Redesigning a minibinder against a DUF1858 domain-containing protein from Chloroflexota

Target, DUF1858 domain-containing protein: MAFSINSKLGDLIANEQAKAVLEKHLPGMSTHPQLAMAKGMTLKMIAAFPQAGLSPDKLKAIDEDLQKIA
Binder, starting design: KKKLKKKIKKVLKKAAKAVKKLMKKSPGSTIILTLIIMAAMFKVINIYKASGQGDISEDELAEILYEFWNQFPRVGPRPERENVRRFVRLALQ

Predicted complex (target, then binder):
């Protein structure tokens, strides 16, 4: 299954390689227990708010790293 | 039967209490608090979607969620209404 910034957060956390990409760019994202409610959101949705700290440059870097996962 | 608006406001009232408690306990991570606020908003949007919109338009929903976020000024700068509308549109797709 291919991963992107349109993947659900829960799907990214469930894959060890995608989870590592998230931790590289967003430390703590995959381990906080209260994020269980956020598993249905995509990174693209989260980036709708600049307060989340997902700048366009960071989203692009994450998307590029996710595309490298086979 | 009770209106969808009342159900949504009840859910947001509970979420606001939880967010404020977490802000006192763990004030250091603006990103985590922001994500928890967004998760509460997403839950409300899913309730709205499942209810067939009821007595609320998408614009009214976005305004309710905008007001919900603005009660937490210590989380970071205020979001724009356009940020909330985009979030609602993406969540409804």

The target site was a largely greasy surface. Helical residues L35, M37, A38, M45, I46 and A48 supplied much of it, and the loop residues M29, M41 and F49 added to it. Its more polar edges included H32, Q34, K44 and Q51. The binder, a 93-residue minibinder, met this surface mainly with its second and fourth helices. In the starting model, binder L35, M38, M41 and F42 lay along the target's hydrophobic residues, as did binder F87 and L90. W69 touched target F49 and Q51, while the backbone of P77 and R78 hydrogen-bonded to target Q51. The structures and the verdicts on binding below are all computed predictions, with no laboratory measurement behind them.

Each variant was built on the best design so far, called the incumbent, and compared with it.

1. The first variant carried I31E/L35I, two replacements on helix 2. It was predicted to bind more tightly than the starting design and became the incumbent. Residue 31 had only grazed target A52; as glutamate it rested against it. At 35, isoleucine kept leucine's contacts with target M29, L35 and I46 and added A52. Swapping one greasy side chain for another of similar size plausibly suited this hydrophobic patch, though the pair was not separated.

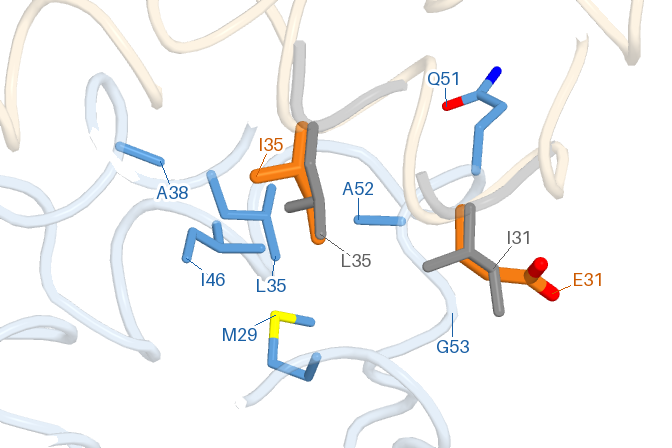
Binder replacements I31E and L35I (old side chains gray, new ones orange) beside target residues including M29, L35, I46 and A52 (blue). Here and below, any dashes link polar atoms that lie close in one sampled model; the text goes by what most predictions agree on, which may be fewer bonds.

2. Next came I32W/F42Y/W69Y, spread over helices 2 and 3. Together they were predicted to improve binding, and all three were carried forward. I32 had touched target H32 and L35; the larger tryptophan also reached M29 and Q34. Y42 kept the contacts of F42 with target G40, M41 and M45, and its side chain added a hydrogen bond to the backbone of G40. Y69 still lay against target F49. The extra reach and the new hydrogen bond may both have helped, but their shares are unknown.

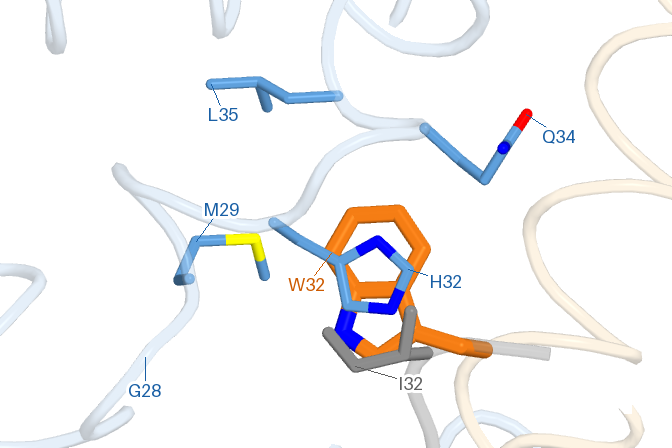
Binder replacement I32W near target M29, H32, Q34 and L35.

3. The replacement N83D, on helix 4, was predicted to be neutral, so the incumbent stayed as it was. The side chain of N83 had hydrogen-bonded to the backbone of target A48 and touched F49; D83 only skimmed both. Elsewhere, T34 and Y69 gained hydrogen bonds in the model, while the backbone bonds of P77 and R78 to target Q51 gave way to one from V75. These gains and losses may have roughly cancelled.

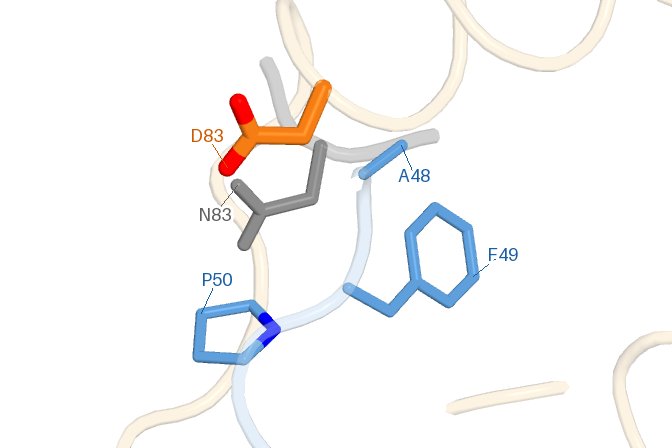
Binder replacement N83D near target A48, F49 and P50.

4. With Y69Q/V84W, on helices 3 and 4, the variant was predicted to bind more weakly, and it was not kept. Q69 lost the contact Y69 had made with target F49. W84 still touched F49, as V84 had, so its greater bulk brought no new partner. Losing an aromatic side chain beside an aromatic target residue is a likely part of the cost, although the two replacements were never separated.

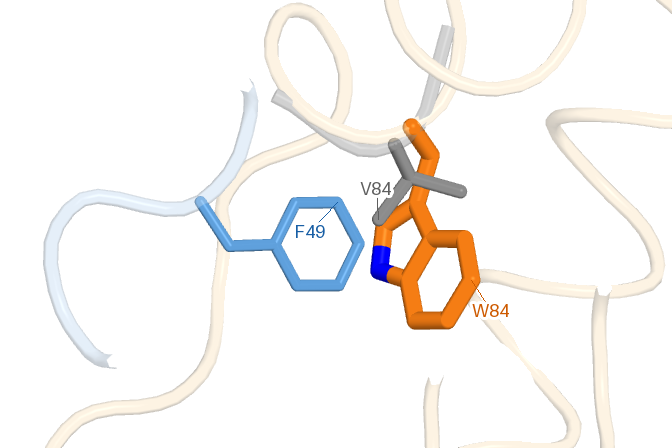
Binder replacement V84W beside target F49.

5. T30D/Y69K paired the start of helix 2 with helix 3, and was predicted to impair binding. The incumbent was retained. Residue 30 was marginal before and after, just grazing target Q51. K69, like the glutamine before it, had no steady contact with the target, so Y69's packing against F49 was lost again. A charged side chain is a poor substitute for an aromatic one there, which may account for some of the decline.

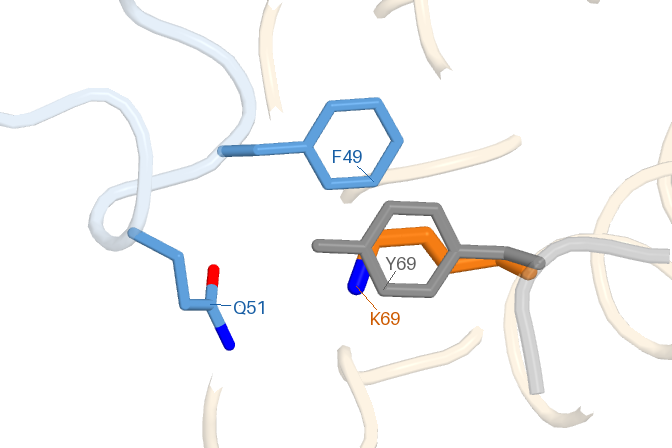
Binder replacement Y69K near target F49 and Q51.

6. A18K/W32M changed helix 1 and helix 2 and was predicted to be about neutral, leaving the incumbent in place. K18 came only marginally near target M37, where A18 had touched nothing. M32 held on to target H32 and L35 but gave up the contacts W32 had made with M29 and Q34. Methionine is also sizeable and hydrophobic, which may be why the narrower contact cost little.

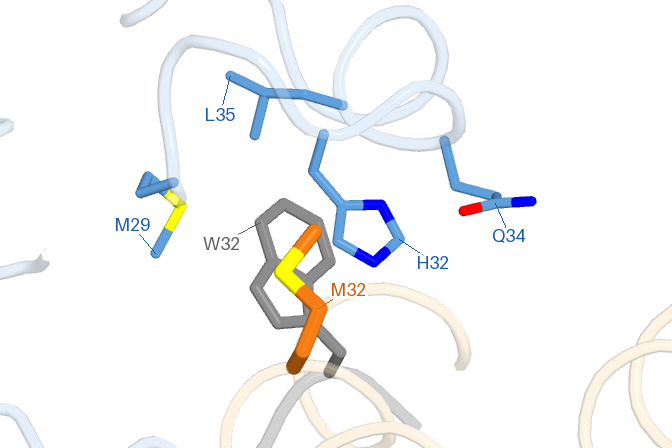
Binder replacement W32M near target M29, H32, Q34 and L35.

7. G28I, a single replacement in the loop before helix 2, was predicted to be beneficial and joined the incumbent. Neither G28 nor I28 touched the target, and no other contact changed. The interface therefore does not explain the gain. An effect within the binder itself is possible, but the contacts cannot show one.

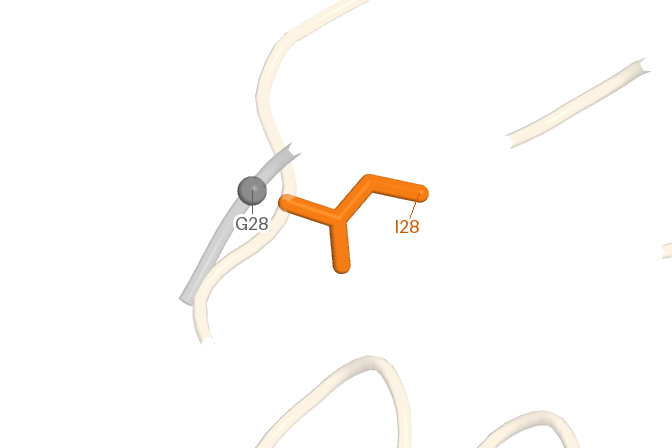
Binder replacement G28I, with no target residue close enough to be drawn.

8. The variant T34V/N83D, on helices 2 and 4, was predicted to bind more weakly than the incumbent, which was kept. V34 touched the same target residues as T34 had: F49, Q51 and A52. D83 lost the side-chain hydrogen bond to the backbone of A48, though R86 gained one there. N83D alone had been neutral in an earlier background, so suspicion falls on T34V. Valine is close to threonine in size but lacks its hydroxyl, and that lost polarity may matter.

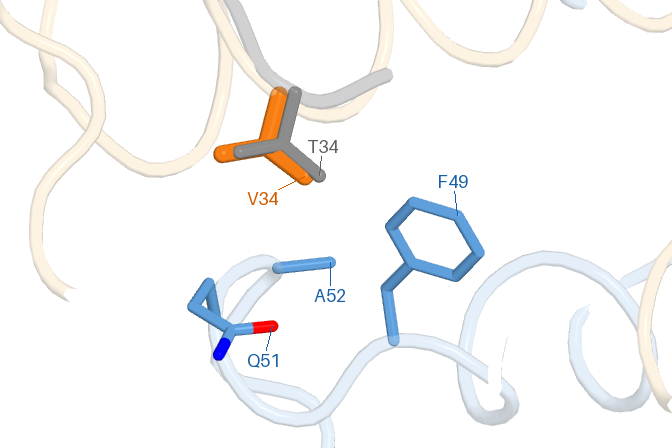
Binder replacement T34V near target F49, Q51 and A52.

9. F87R/A91L, both on helix 4, was predicted to be strongly deleterious, and the incumbent stood. F87 had rested on target M41, M45 and F49. R87 kept only F49 of these, while adding P50 and a side-chain hydrogen bond to the backbone of A48. L91 made a firmer contact with M45 than A91 had. Putting a charge where an aromatic ring had met two methionines probably outweighed those gains, though the pair was judged only together.

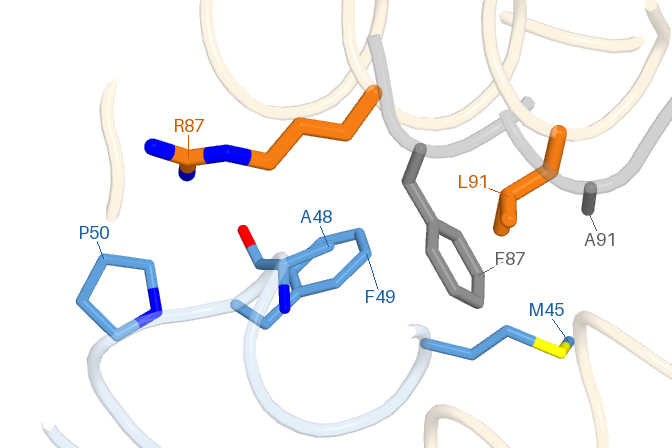
Binder replacements F87R and A91L near target M45, A48, F49 and P50, with the old binder laid onto the new pose.

10. K1S/R78G altered the binder's first residue and the loop before helix 4. This variant was predicted to bind more tightly, and both replacements entered the incumbent. Residue 1 touched nothing in either form. At 78 the backbone hydrogen bond to target Q51 survived the change to glycine, as it could, since it never depended on the arginine side chain. That shows why R78G was tolerable, not why the variant improved; the contacts leave the gain unexplained.

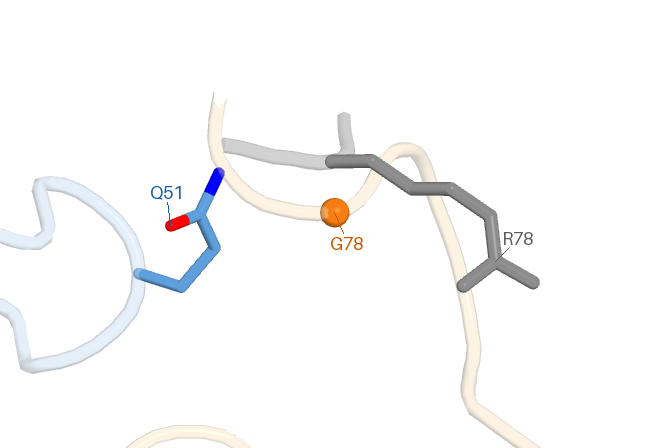
Binder replacement R78G beside target Q51.

11. In E31Y/I35T, two helix 2 positions changed again. The pair was predicted to impair binding severely, and the incumbent was unchanged. Y31 kept the contact with target A52 and added M29. T35, by contrast, only skimmed A38, M41 and I46, where I35 had sat firmly against I46. Threonine is smaller and more polar than isoleucine, a plausible reason for the loss, but the contribution of E31Y cannot be ruled out.

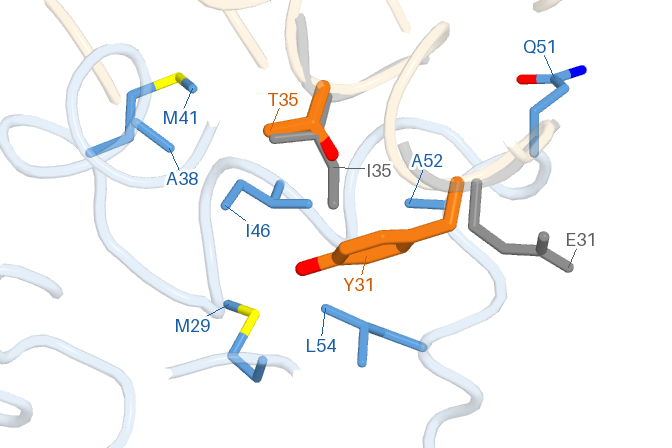
Binder replacements E31Y and I35T near target M29, A38, M41, I46 and A52.

12. The triple replacement W32Y/T34F/I36Y, all on helix 2, was predicted to bind far more weakly, so the incumbent remained. Y32 kept target H32 and Q34, with a new hydrogen bond to Q34, and gained P33, but lost M29 and L35. F34 and Y36 touched the same residues as their predecessors. Nearby, I35 shifted from target I46 to H32, and E31 lost A52. Three larger or more polar side chains may have disturbed the helix's fit, with no single one identifiable as the cause.

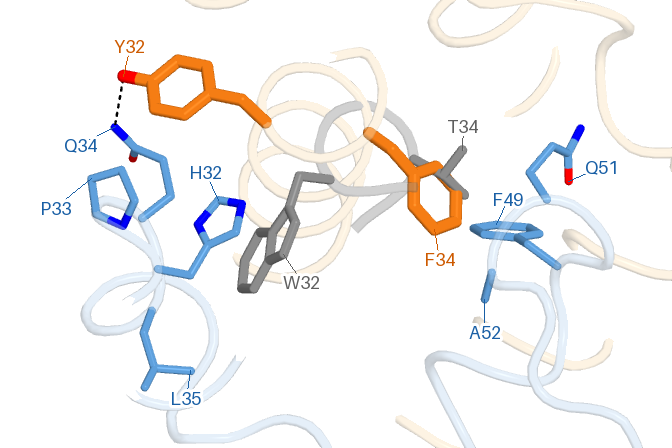
Binder replacements W32Y and T34F near target H32, Q34, L35, F49, Q51 and A52.

13. R86D/F87N, neighbours on helix 4, was predicted to be strongly deleterious, and the incumbent was kept. R86 had sat near target K44, a pairing of like charges; D86 removed it but made no steady contact of its own. N87 still touched F49 but lost M41 and M45, just as R87 had. The small polar asparagine probably could not replace the phenylalanine's greasy surface, and easing the charge clash did not rescue the pair.

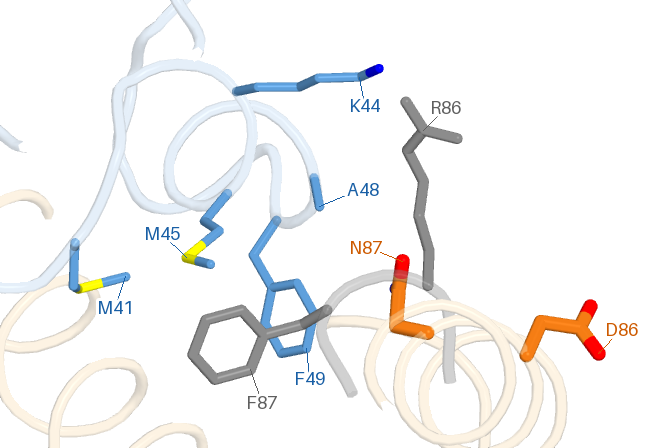
Binder replacements R86D and F87N near target M41, K44, M45, A48 and F49.

14. T34H stood alone on helix 2 and was predicted to bind more weakly, leaving the incumbent in place. H34 kept target Q51 but lost F49 and A52, both of which T34 had touched. W32, N83 and F87 each picked up a contact elsewhere, without making up the difference. The bulkier histidine may simply have fitted this spot less well than threonine.

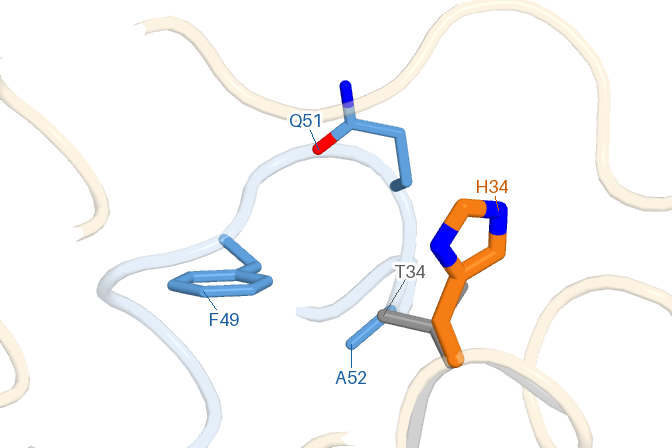
Binder replacement T34H near target F49, Q51 and A52.

15. L22A/L90S trimmed one leucine on helix 1 and another on helix 4. The variant was predicted to bind far more weakly, and the incumbent stayed. A22 only grazed target Q34, which L22 had packed against. S90 kept M45 but lost K44. Both changes removed hydrophobic bulk, a likely reason for the decline, but how the cost divided between them is unknown.

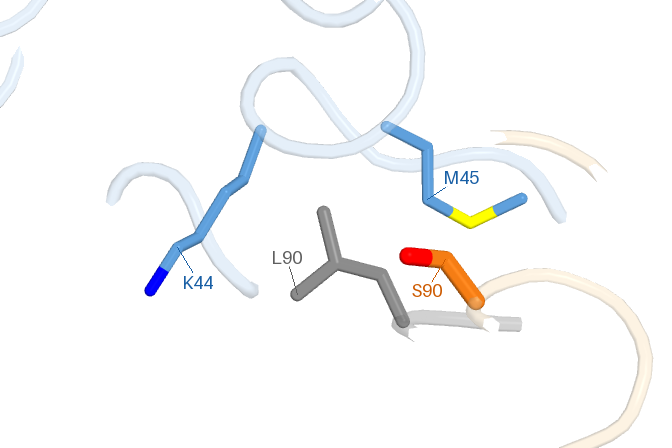
Binder replacement L90S near target K44 and M45.

16. T30K, again at the start of helix 2, was predicted to be neutral; the incumbent did not change. Threonine and lysine alike came only marginally close to target Q51, and no other contact moved. A residue so lightly engaged probably has little influence on the interface.

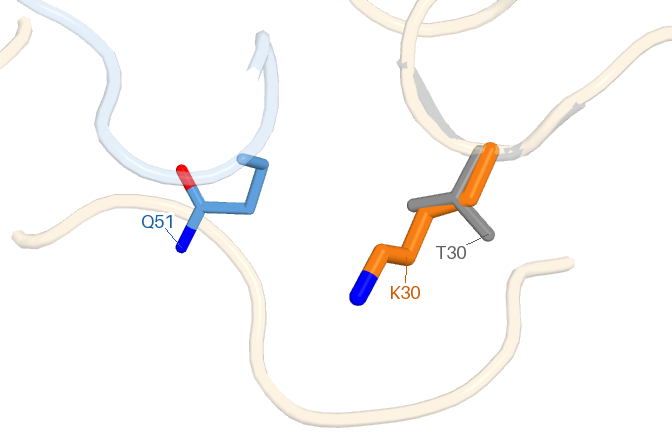
Binder replacement T30K near target Q51.

17. I35N/R86E joined helix 2 to helix 4 and was predicted to impair binding severely, so it was not adopted. N35 merely skimmed target H32, I46 and A52, giving up I35's firm contact with I46. E86 removed the like-charge pairing with K44 and touched A48. W32 also lost M29 and L35. A polar side chain at 35 again accompanied a large loss, which suggests that this greasy patch disfavors polarity, though R86E may have contributed.

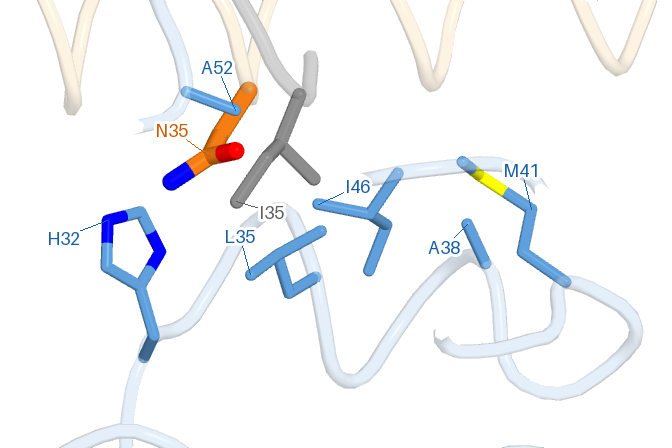
Binder replacement I35N near target H32, L35, A38, M41, I46 and A52.

The best design overall was therefore the incumbent from paragraph 10. It carried K1S, G28I, I31E, I32W, L35I, F42Y, W69Y and R78G, and was predicted to bind far more tightly than the starting design.

Binder, final design: SKKLKKKIKKVLKKAAKAVKKLMKKSPISTEWLTIIIMAAMYKVINIYKASGQGDISEDELAEILYEFYNQFPRVGPGPERENVRRFVRLALQ

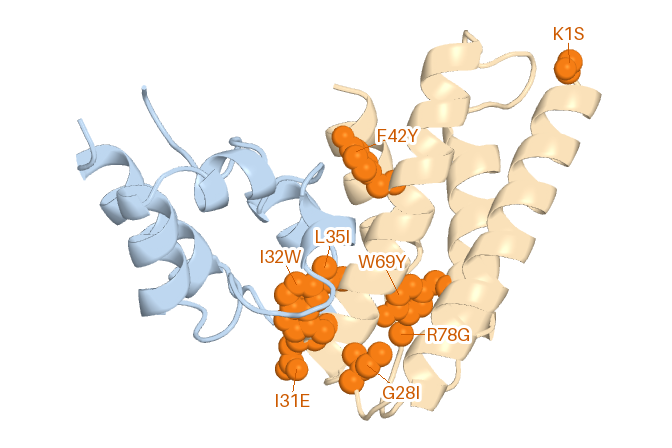
The whole final complex, with the target in pale blue, the binder in pale orange and the side chains that differ from the start as orange spheres.

What this target wants from a binder, as far as the predictions go, is a greasy core with a few well-placed polar contacts. On helix 2, position 35 favors a branched hydrophobic side chain against target I46; threonine and asparagine there both came with large predicted losses, each alongside another change. Position 32 suits a large hydrophobic residue near target H32 and L35, with tryptophan and methionine predicted to perform about equally. Position 34 favors threonine: histidine alone was predicted to be worse, as were variants containing valine or phenylalanine. Y42 combines greasy contact with a hydrogen bond to the backbone of target G40.

On helix 3, position 69 favors an aromatic side chain against target F49, and glutamine or lysine is best avoided. On helix 4, F87 appears to matter for covering target M41 and M45, since both variants with a polar or charged residue there fared far worse. Keeping leucine at 22 and 90 is prudent, although those two were changed only together. Acidic residues at 86 brought no visible benefit despite nearby K44, but never appeared without another disruptive change.

Some positions look forgiving. N83D and T30K were each neutral alone, and glycine at 78 preserved the backbone hydrogen bond to target Q51. The gain from G28I is a reminder that a helpful replacement need not touch the target, and that contacts alone do not account for every prediction.